Q: Here are two sequences, each numbered sequentially along the chain shown. The first is the target, a (2Fe-2S)-binding protein from Polyangiales, possibly one domain of it: MPEITFESHDGSQKKTVNAPDGGALADLIDDNSAPIPFSCRSASCATCHIEVLQGEDLLLPPEEDEKDVLDAVLSAPPRFRLACCAKLRPGDGKVTVRAQNEY
The second is the starting binder, a nanobody: QVQLQESGGGLVQPGGSLTLSCAASGYTDSIFLMGWFRQAPGKENEGVAAIMLDYGRTTYADSVKGRFTISRDNAKDTVYLRMNSLKPEDTAIYYCASYKGLEGTHRHERYWGQGTQVTVSS

Modelled complex:
């Protein structure tokens, strides 16, 4: 099962989720009240900007729309992702991500 | 459909200042990100600064940090790039970009302005 830890921007809040079937990070964040800001009601993905501190290869590669937004905010995969676009592979391992925006 | 109109470019001496503006018009409701890119002759296009409209968070290229400031007006339809301490290497065509979200998806439409020339020369 992959284990994913979501950290707030300043690192003061953390939420660890076991996701044996993988899944969209947006769903994991919403279902578990993880400390990653994002607008789940809009197509806006820049709010959910995250740094991948551990386990980059456990996330599916970004698609073109995600890459465009990352480029606009002067960042790049695989170290930086948009949580609303990212998907966790099923299987074993640990992933840690940290929000780049504050609430 | 979004139209972007840049203004504020020009010729300035090294150490001088300029403020660029970019006014968005049309169907602007879902714009979530606006930013500036630049392209010098013979160089690749590069990001300069961006502002995330929902949270106001800004990002800057390392080469402009401390000298350039991106901001927006209260209506979020216009963004500004205040450029201080200009150097000859800042000479480029500056392009405004806007990113409009498509509701219910993770997709966006990207719109570009026509560009405004900034020349830093003695």
């Amino acid at each position: 099962m992959p284990e994913i830890t979501f950290e707030s921007h300043d690192g003061s809040q953390k939420k660890t989720v076991n996701a044996p079937d993988g899944g969209a990070l947006a769903d994991l964040i919403d279902d578990n009240s993880a400390p990653i800001p994002f607008s789940c009601r809009s197509a806006s993905c820049a709010t959910c900007h995250i740094e991948v501190l551990q386990g980059e290869d456990l996330l599916l590669p970004p698609e073109e729309d995600e890459k465009d937004v990352l480029d606009a905010v002067l960042s790049a995969p695989p170290r930086f992702r948009l949580a609303c676009c990212a998907k966790l592979r099923p299987g074993d391992g640990k992933v840690t991500v940290r929000a780049q925006n504050e609430y | 459909q979004v139209q972007l109109q840049e203004s504020g470019g020009g010729l300035v001496q090294p150490g001088g200042s300029l403020t660029l503006s970019c006014a968005a018009s049309g169907y602007t409701d879902s714009i979530f990100l606006m930013g500036w890119f630049r392209q010098a002759p013979g160089k690749e296009n590069e990001g300069v600064a961006a502002i995330m409209l929902d949270y106001g968070r800004t990002t800057y290229a390392d080469s402009v940090k401390g000298r350039f400031t991106i901001s927006r007006d209260n209506a979020k339809d216009t963004v500004y790039l205040r450029m201080n301490s200009l150097k000859p290497e800042d000479t480029a065509i500056y392009y405004c970009a806007s990113y409009k979200g498509l509701e219910g998806t993770h997709r966006h439409e990207r719109y570009w302005g026509q560009g405004t020339q900034v020349t830093v020369s003695s």
Where do they meet?

A: On the target, the site joins the loop around S44, A46 and T47, the helix carrying D65, D68, V69, A72 and V73, and the chain end near N101. Cysteines in proteins of this family hold an iron-sulfur cluster. On the binder, F32 and L33 in CDR1 lie against the loop and helix, as do M52, Y55, R57 and T59 in CDR2 and Y99, H106, H108 and R110 in CDR3. All of this is computed: models generated the interfaces, and the binding effects were predicted by scoring them, so nothing here is measured.

Q: Trial 1 makes L53F and T105S. In the template, L53 in CDR2 has no steady contact with the target, and T105 in CDR3 only grazes S42 and A43. Better binder, worse binder, or equivalent?

A: Equivalent, by prediction, so the template stays as it is. F53 still finds no partner, and S105 only brushes R41 and S42. Elsewhere, F32 and L33 lose some packing while A50, D54 and Y99 gain contacts. Both substitutions sit at the margin of the interface, which probably explains the small effect.

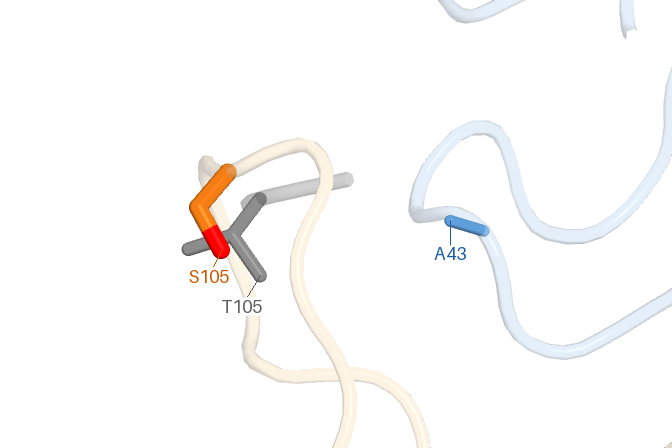
Close-up of T105S beside target residue A43, with the old side chain in gray, the new one in orange and the target in blue. These views use one predicted model apiece and draw its polar contacts as dashes; a bond that most other predictions lack is treated as absent in the text.

Q: Trial 2 makes T105S again, now with R107K. R107, also in CDR3, lightly touches D65 on the target's helix. Compared with the template, does this version improve predicted binding?

A: No, predicted binding is on a par, and the template is kept. K107 now packs against D65 and forms a salt bridge with it, while S105 just grazes A43. Lysine and arginine are both positively charged, so either suits an aspartate, which may be why the exchange changes little.

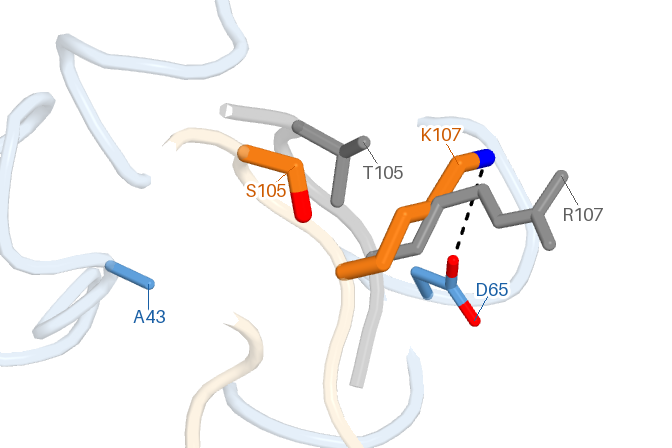
Close-up of R107K and T105S near target residues A43 and D65.

Q: Trial 3 keeps R107K but pairs it with G101P. G101, in CDR3, makes only slight contact with the target's A43. How should this variant rank against the template?

A: Above it, by prediction, so P101 and K107 are carried forward. P101 packs against S44, and K107 packs on D65 while its backbone hydrogen-bonds to S42. H108 gains a hydrogen bond to the backbone of A43, though F32 and L33 give up some packing. R107K brought no gain beside T105S, so the proline is the likelier contributor, perhaps because it offers a surface that glycine lacks. No trial isolates it.

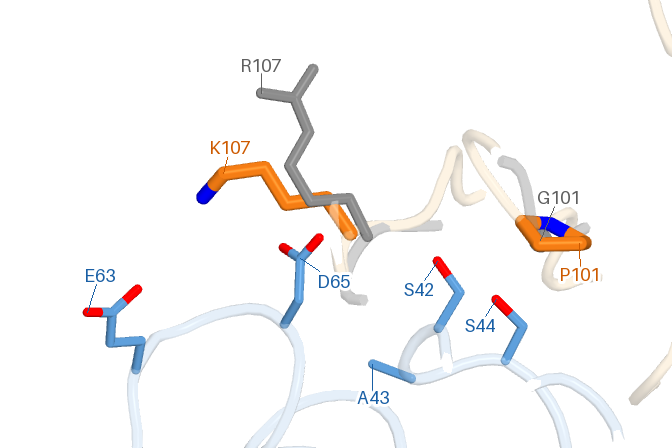
Close-up of G101P and R107K near target residues S42, A43, S44 and D65.

Q: Trial 4 makes L33A and Y99K. In the new template, L33 packs on V73, and Y99 packs on S44 and A72. Should the variant be considered a downgrade?

A: Yes, a large one by prediction, and the template stays. The model no longer settles on a trustworthy interface, so there are no new contacts to read. A likely reason is that alanine is much smaller than leucine and lysine lacks tyrosine's aromatic ring, so packing is lost at both places. The two effects can't be separated.

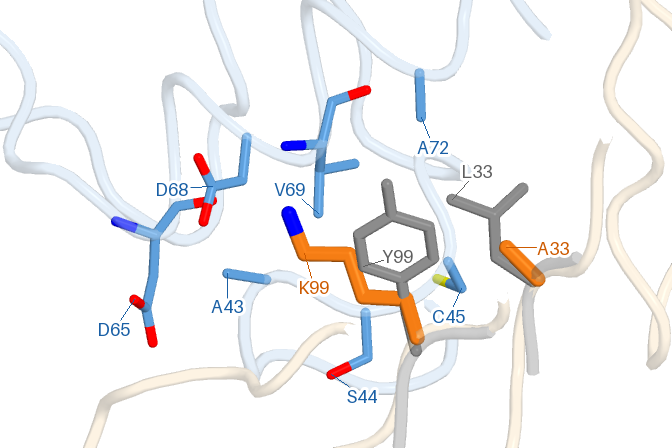
Close-up of L33A and Y99K laid onto the earlier design's pose, near target residues S44, V69 and A72.

Q: Trial 5 makes M52K and P101L. M52 packs on A46, T47 and N101, and P101 packs on S44. Better, worse, or equivalent?

A: Worse binder, and by a wide margin in the prediction; the template is unchanged. Again the modelling yields no dependable placement for either new residue. The earlier contacts show what is at stake but don't explain the size of the fall, nor which substitution causes it.

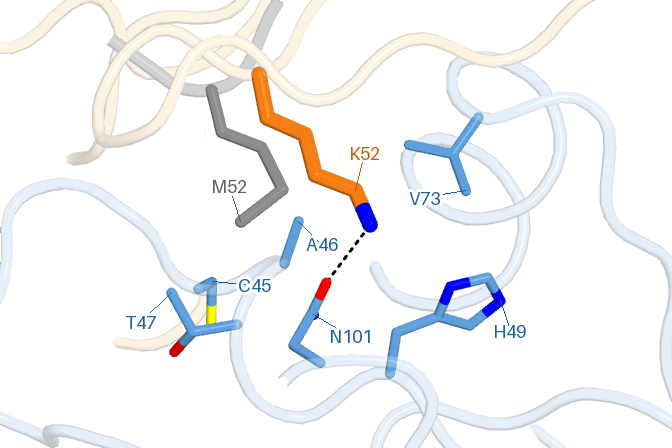
Close-up of M52K near target residues A46, T47 and N101.

Q: Trial 6 makes A50I and M52I, both in CDR2. A50 packs on V73, and M52 has the contacts just described. Has predicted binding improved?

A: No, it has declined, and the template stays. I50 reaches both A72 and V73, but I52 keeps only A46. L33 and T59 shift off V73 onto S44 and L74, D54 gains a hydrogen bond to S39, and H108 loses its hydrogen bond to D68. Perhaps the bulkier residue at 50 disturbs its neighbors, so that more greasy surface there doesn't pay.

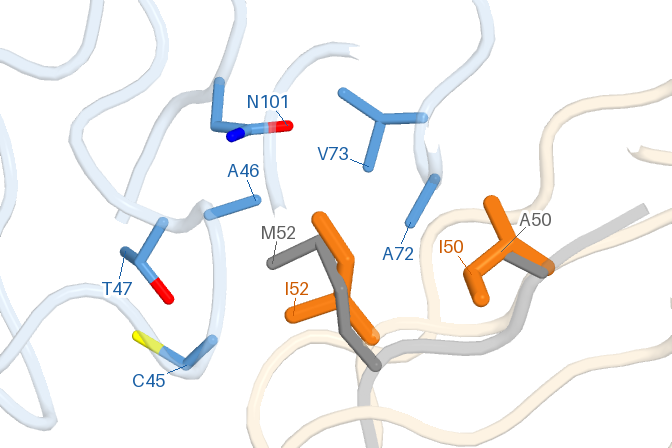
Close-up of A50I and M52I near target residues A46, T47, A72 and V73.

Q: Trial 7 makes Y55S and R110L. Y55 packs on N101, E102 and Y103, and its side chain hydrogen-bonds to the backbone of E102 and Y103. R110 forms a salt bridge with D68. Where does the variant rank?

A: Far below the template, by prediction, so neither substitution is kept. No reliable interface emerges from the model. Serine lacks tyrosine's ring, and leucine has no charge to offer an aspartate, so both ends of the interface probably lose their hold. How much each contributes is unknown.

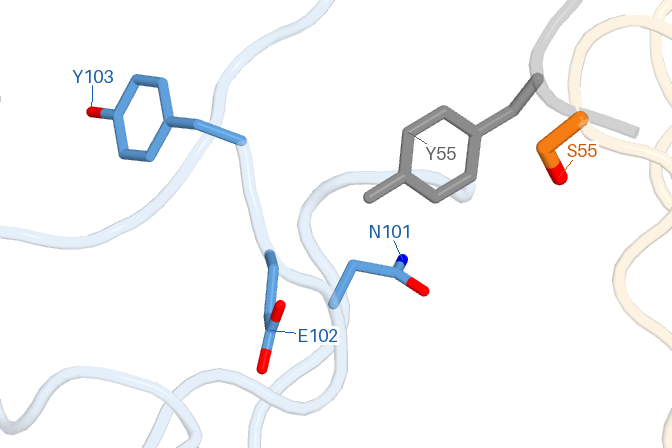
Close-up of Y55S near target residues N101, E102 and Y103.

Q: Trial 8 makes P101G and G104K. P101 packs on S44, while G104, in CDR3, has no steady contact. Is this a downgrade?

A: Yes, a plain one in the prediction, and the template stays. G101 merely skims A43, and K104 finds no partner. F32 picks up S44, A46 and V69, but M52 loses T47, Y99 loses S44, and H106 loses a hydrogen bond to the backbone of R41. Losing the proline's packing is a plausible cause, though K104 came with it.

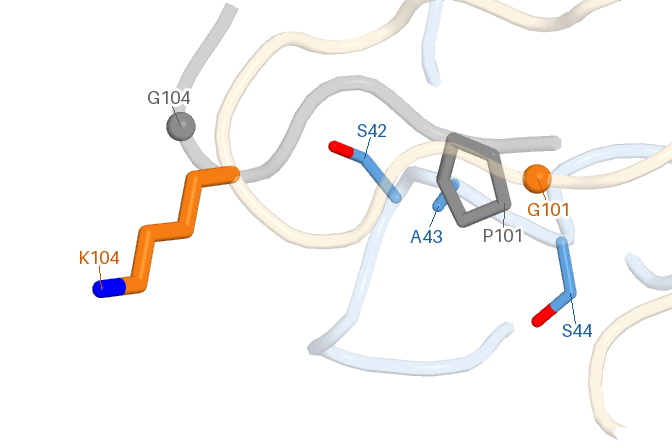
Close-up of P101G and G104K near target residues S42, A43 and S44.

Q: Trial 9 makes M52E and L53F. M52 still packs on A46, T47 and N101, and L53 still touches nothing steadily. Better, worse, or equivalent?

A: Better binder, and by a large predicted margin, so E52 and F53 join the template. E52's side chain hydrogen-bonds to the backbone of A46 and T47 and still packs on A46. F53 remains without a steady contact, which points to E52, though the pair was tested together. The likely reason is that glutamate can hydrogen-bond to exposed backbone where methionine cannot.

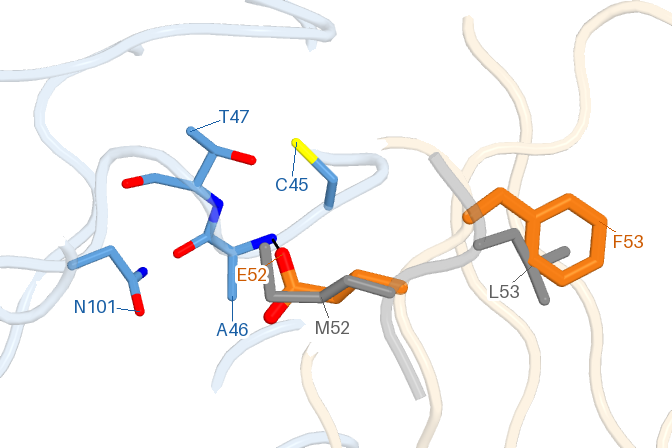
Close-up of M52E and L53F near target residues A46, T47 and N101.

Q: Trial 10 makes S30G and T105S. S30, in CDR1, has no steady contact, and the backbone of T105 now hydrogen-bonds to S42. Does predicted binding improve on the updated template?

A: No, it is on a par, and the template stays. G30 also touches nothing steadily, and S105 only skirts R41 and S42. The hydrogen bond from residue 105 is gone, yet the prediction hardly moves, so that bond probably matters little by itself.

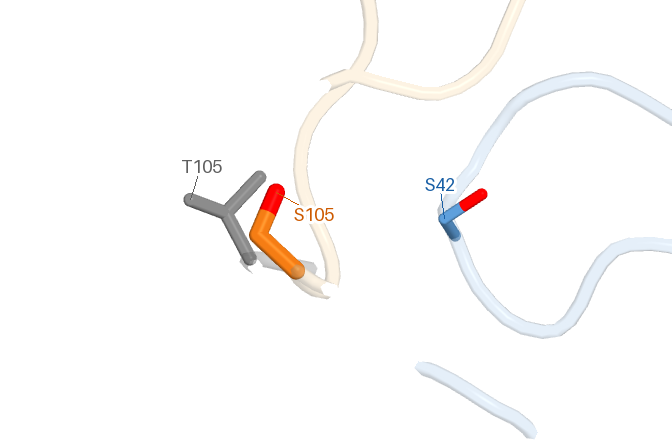
Close-up of T105S near target residue S42.

Q: Trial 11 makes Y99G and P101V. Y99 packs on S44 and A72, and P101 on S42 and S44. How does the variant rank?

A: Far below the template, by prediction, and it is set aside. The model can't place the pair with any assurance. Glycine has no side chain to replace tyrosine's ring, which likely costs packing, but the valine may contribute too.

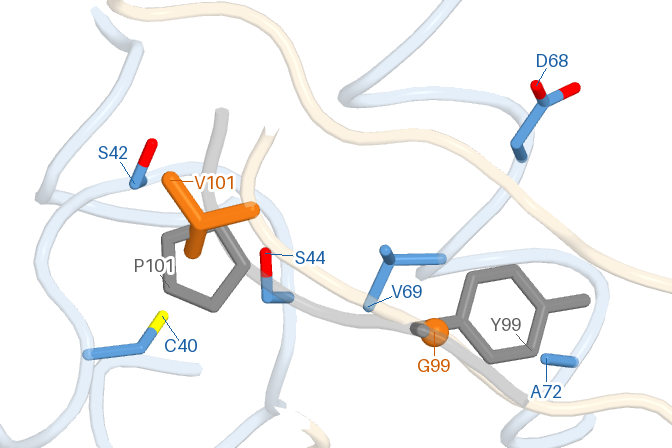
Close-up of Y99G and P101V laid onto the earlier design's pose, near target residues S42, S44 and A72.

Q: Trial 12 makes R57N and T105N. R57, in CDR2, packs on N101 and hydrogen-bonds to it, and T105 has its backbone hydrogen bond to S42. A downgrade?

A: Yes, a large one by prediction, so the template is kept. N57 retains the hydrogen bond to N101 but not the packing, probably because asparagine is shorter, and N105 has no steady contact. E52 gains a hydrogen bond to T47, and H106 gains one to the backbone of C84. These modest changes don't fully explain so large a fall.

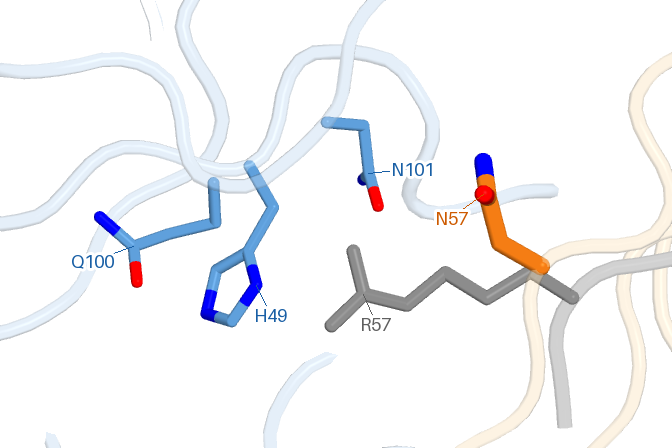
Close-up of R57N near target residues Q100 and N101.

Q: Trial 13 makes F32T and L33F. F32 packs on C40 and S44, and L33 on C45 and V73. Better, worse, or equivalent?

A: Worse binder, by prediction, and the template stays. T32's side chain hydrogen-bonds to the backbone of S44, and F33 packs more widely, on S44, C45, A72 and V73. E52 and H106 gain contacts as well, but Y99 loses A72 and K100 loses its backbone hydrogen bond to S44. Perhaps the larger F33 displaces its neighbors; the contacts alone don't settle it.

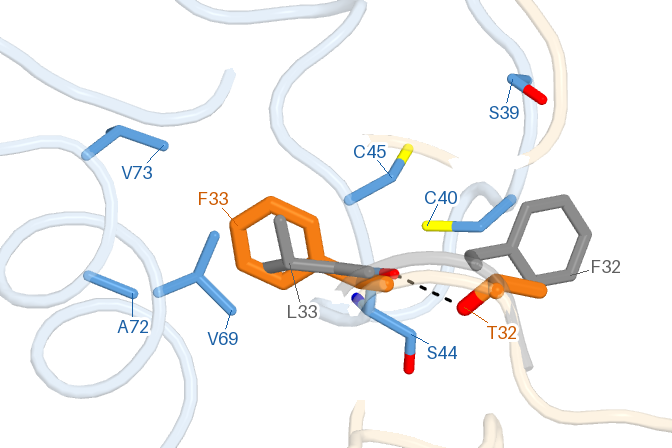
Close-up of F32T and L33F near target residues C40, S44, C45, A72 and V73.

Q: Trial 14 makes K107Y and H108K. K107 packs on D65, and its backbone hydrogen-bonds to S42. H108 packs on A43, S44, D65 and D68; its side chain hydrogen-bonds to D68 and the backbone of A43, and its own backbone to D65. Does predicted binding improve?

A: No, it declines sharply, and the template is unchanged. The model offers no credible arrangement for either residue. K108 brings positive charge near two aspartates, yet that doesn't rescue the variant; losing the histidine's combination of ring and hydrogen bonds is one plausible reason.

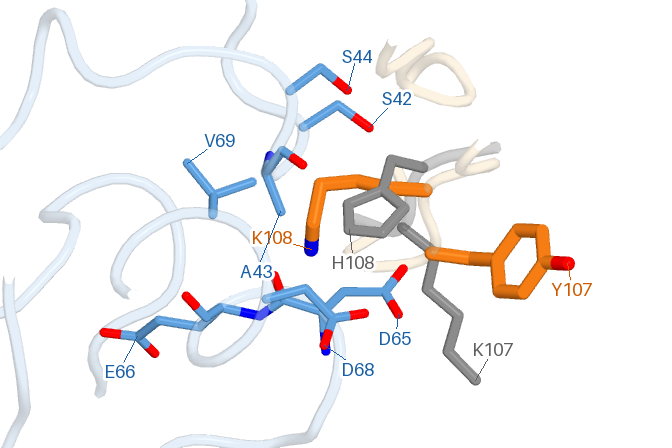
Close-up of K107Y and H108K laid onto the earlier design's pose, near target residues S42, A43, D65 and D68.

Q: Trial 15 makes K107R and H108F at the same two positions, with the same starting contacts. Where does it rank?

A: Far below the template, by prediction, and it isn't carried forward. Once more, no pose can be relied on. Phenylalanine keeps a ring but can't make the histidine's side-chain hydrogen bonds. Since R107K made little difference earlier, suspicion falls on H108F, without proof.

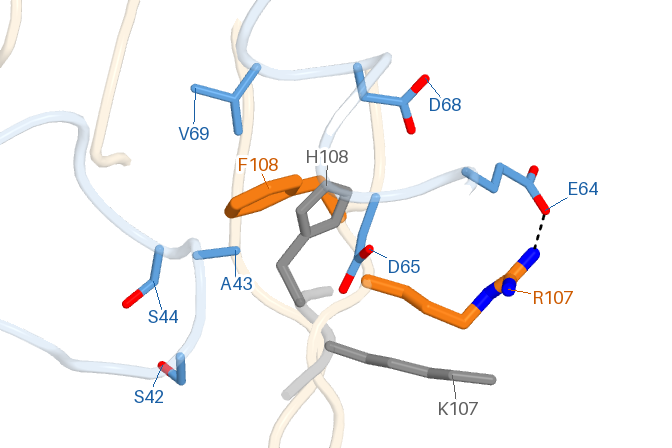
Close-up of K107R and H108F near target residues S42, A43, D65 and D68.

Q: Trial 16 makes P101G and T105H. P101 packs on S42 and S44, and T105 has its backbone hydrogen bond to S42. Is this a downgrade?

A: Yes, a large one in the prediction, so the template stands. Neither G101 nor H105 keeps a steady contact. F32 loses C40, L33 loses C45, and E52 loses its hydrogen bond to the backbone of A46, despite new hydrogen bonds from E52 to N101 and from D54 to T47. Removing the proline probably weakens the hold on the S42–S44 stretch, though H105 may share the blame.

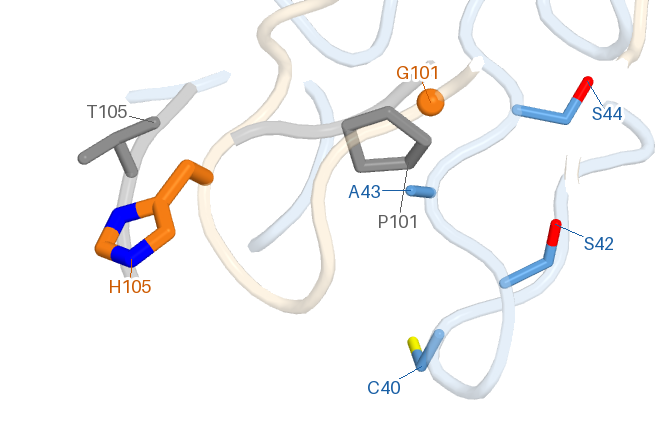
Close-up of P101G and T105H near target residues S42, A43 and S44.

Q: Which design stands as the overall best?

A: The template from trial 9, which carries M52E, L53F, G101P and R107K. It is predicted to bind far better than the start, with moderate confidence in its modelled interface. Its sequence is: QVQLQESGGGLVQPGGSLTLSCAASGYTDSIFLMGWFRQAPGKENEGVAAIEFDYGRTTYADSVKGRFTISRDNAKDTVYLRMNSLKPEDTAIYYCASYKPLEGTHKHERYWGQGTQVTVSS

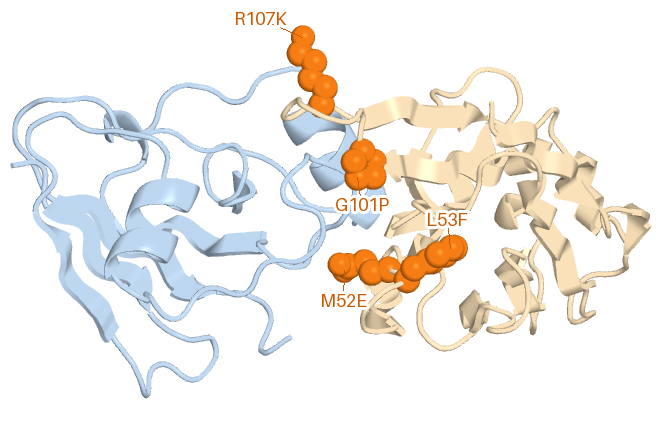
The whole final complex, with the target in pale blue, the binder in pale orange, and the substituted residues E52, F53, P101 and K107 as orange spheres.

Q: So what does this target want from a binder?

A: The predictions favor a polar, hydrogen-bonding residue at 52, facing the backbone of A46 and T47. Glutamate does this best; isoleucine and lysine fared worse, each alongside another substitution, so a charge alone isn't the answer.

At 101 they favor proline against S42 and S44. Glycine, leucine and valine all appear in weaker variants, though always with a partner.

Facing the helix, they favor histidine at 108, near D65 and D68, and arginine at 110 for the salt bridge with D68. At 107, lysine and arginine may be nearly interchangeable beside D65.

For the greasier patch around C45, A72 and V73, they favor keeping leucine at 33 and tyrosine at 99, with phenylalanine at 32 against C40 and S44. Near the chain end, tyrosine at 55 and arginine at 57 look worth keeping.

Position 105 tolerates serine, but asparagine and histidine appear only in much weaker variants. What to avoid, then, is trimming the aromatic residues, removing the positive charge opposite D68, or adding bulk at 50 and 33 simply to gain contacts. Most of these lessons come from paired substitutions, so single changes would be the natural next test.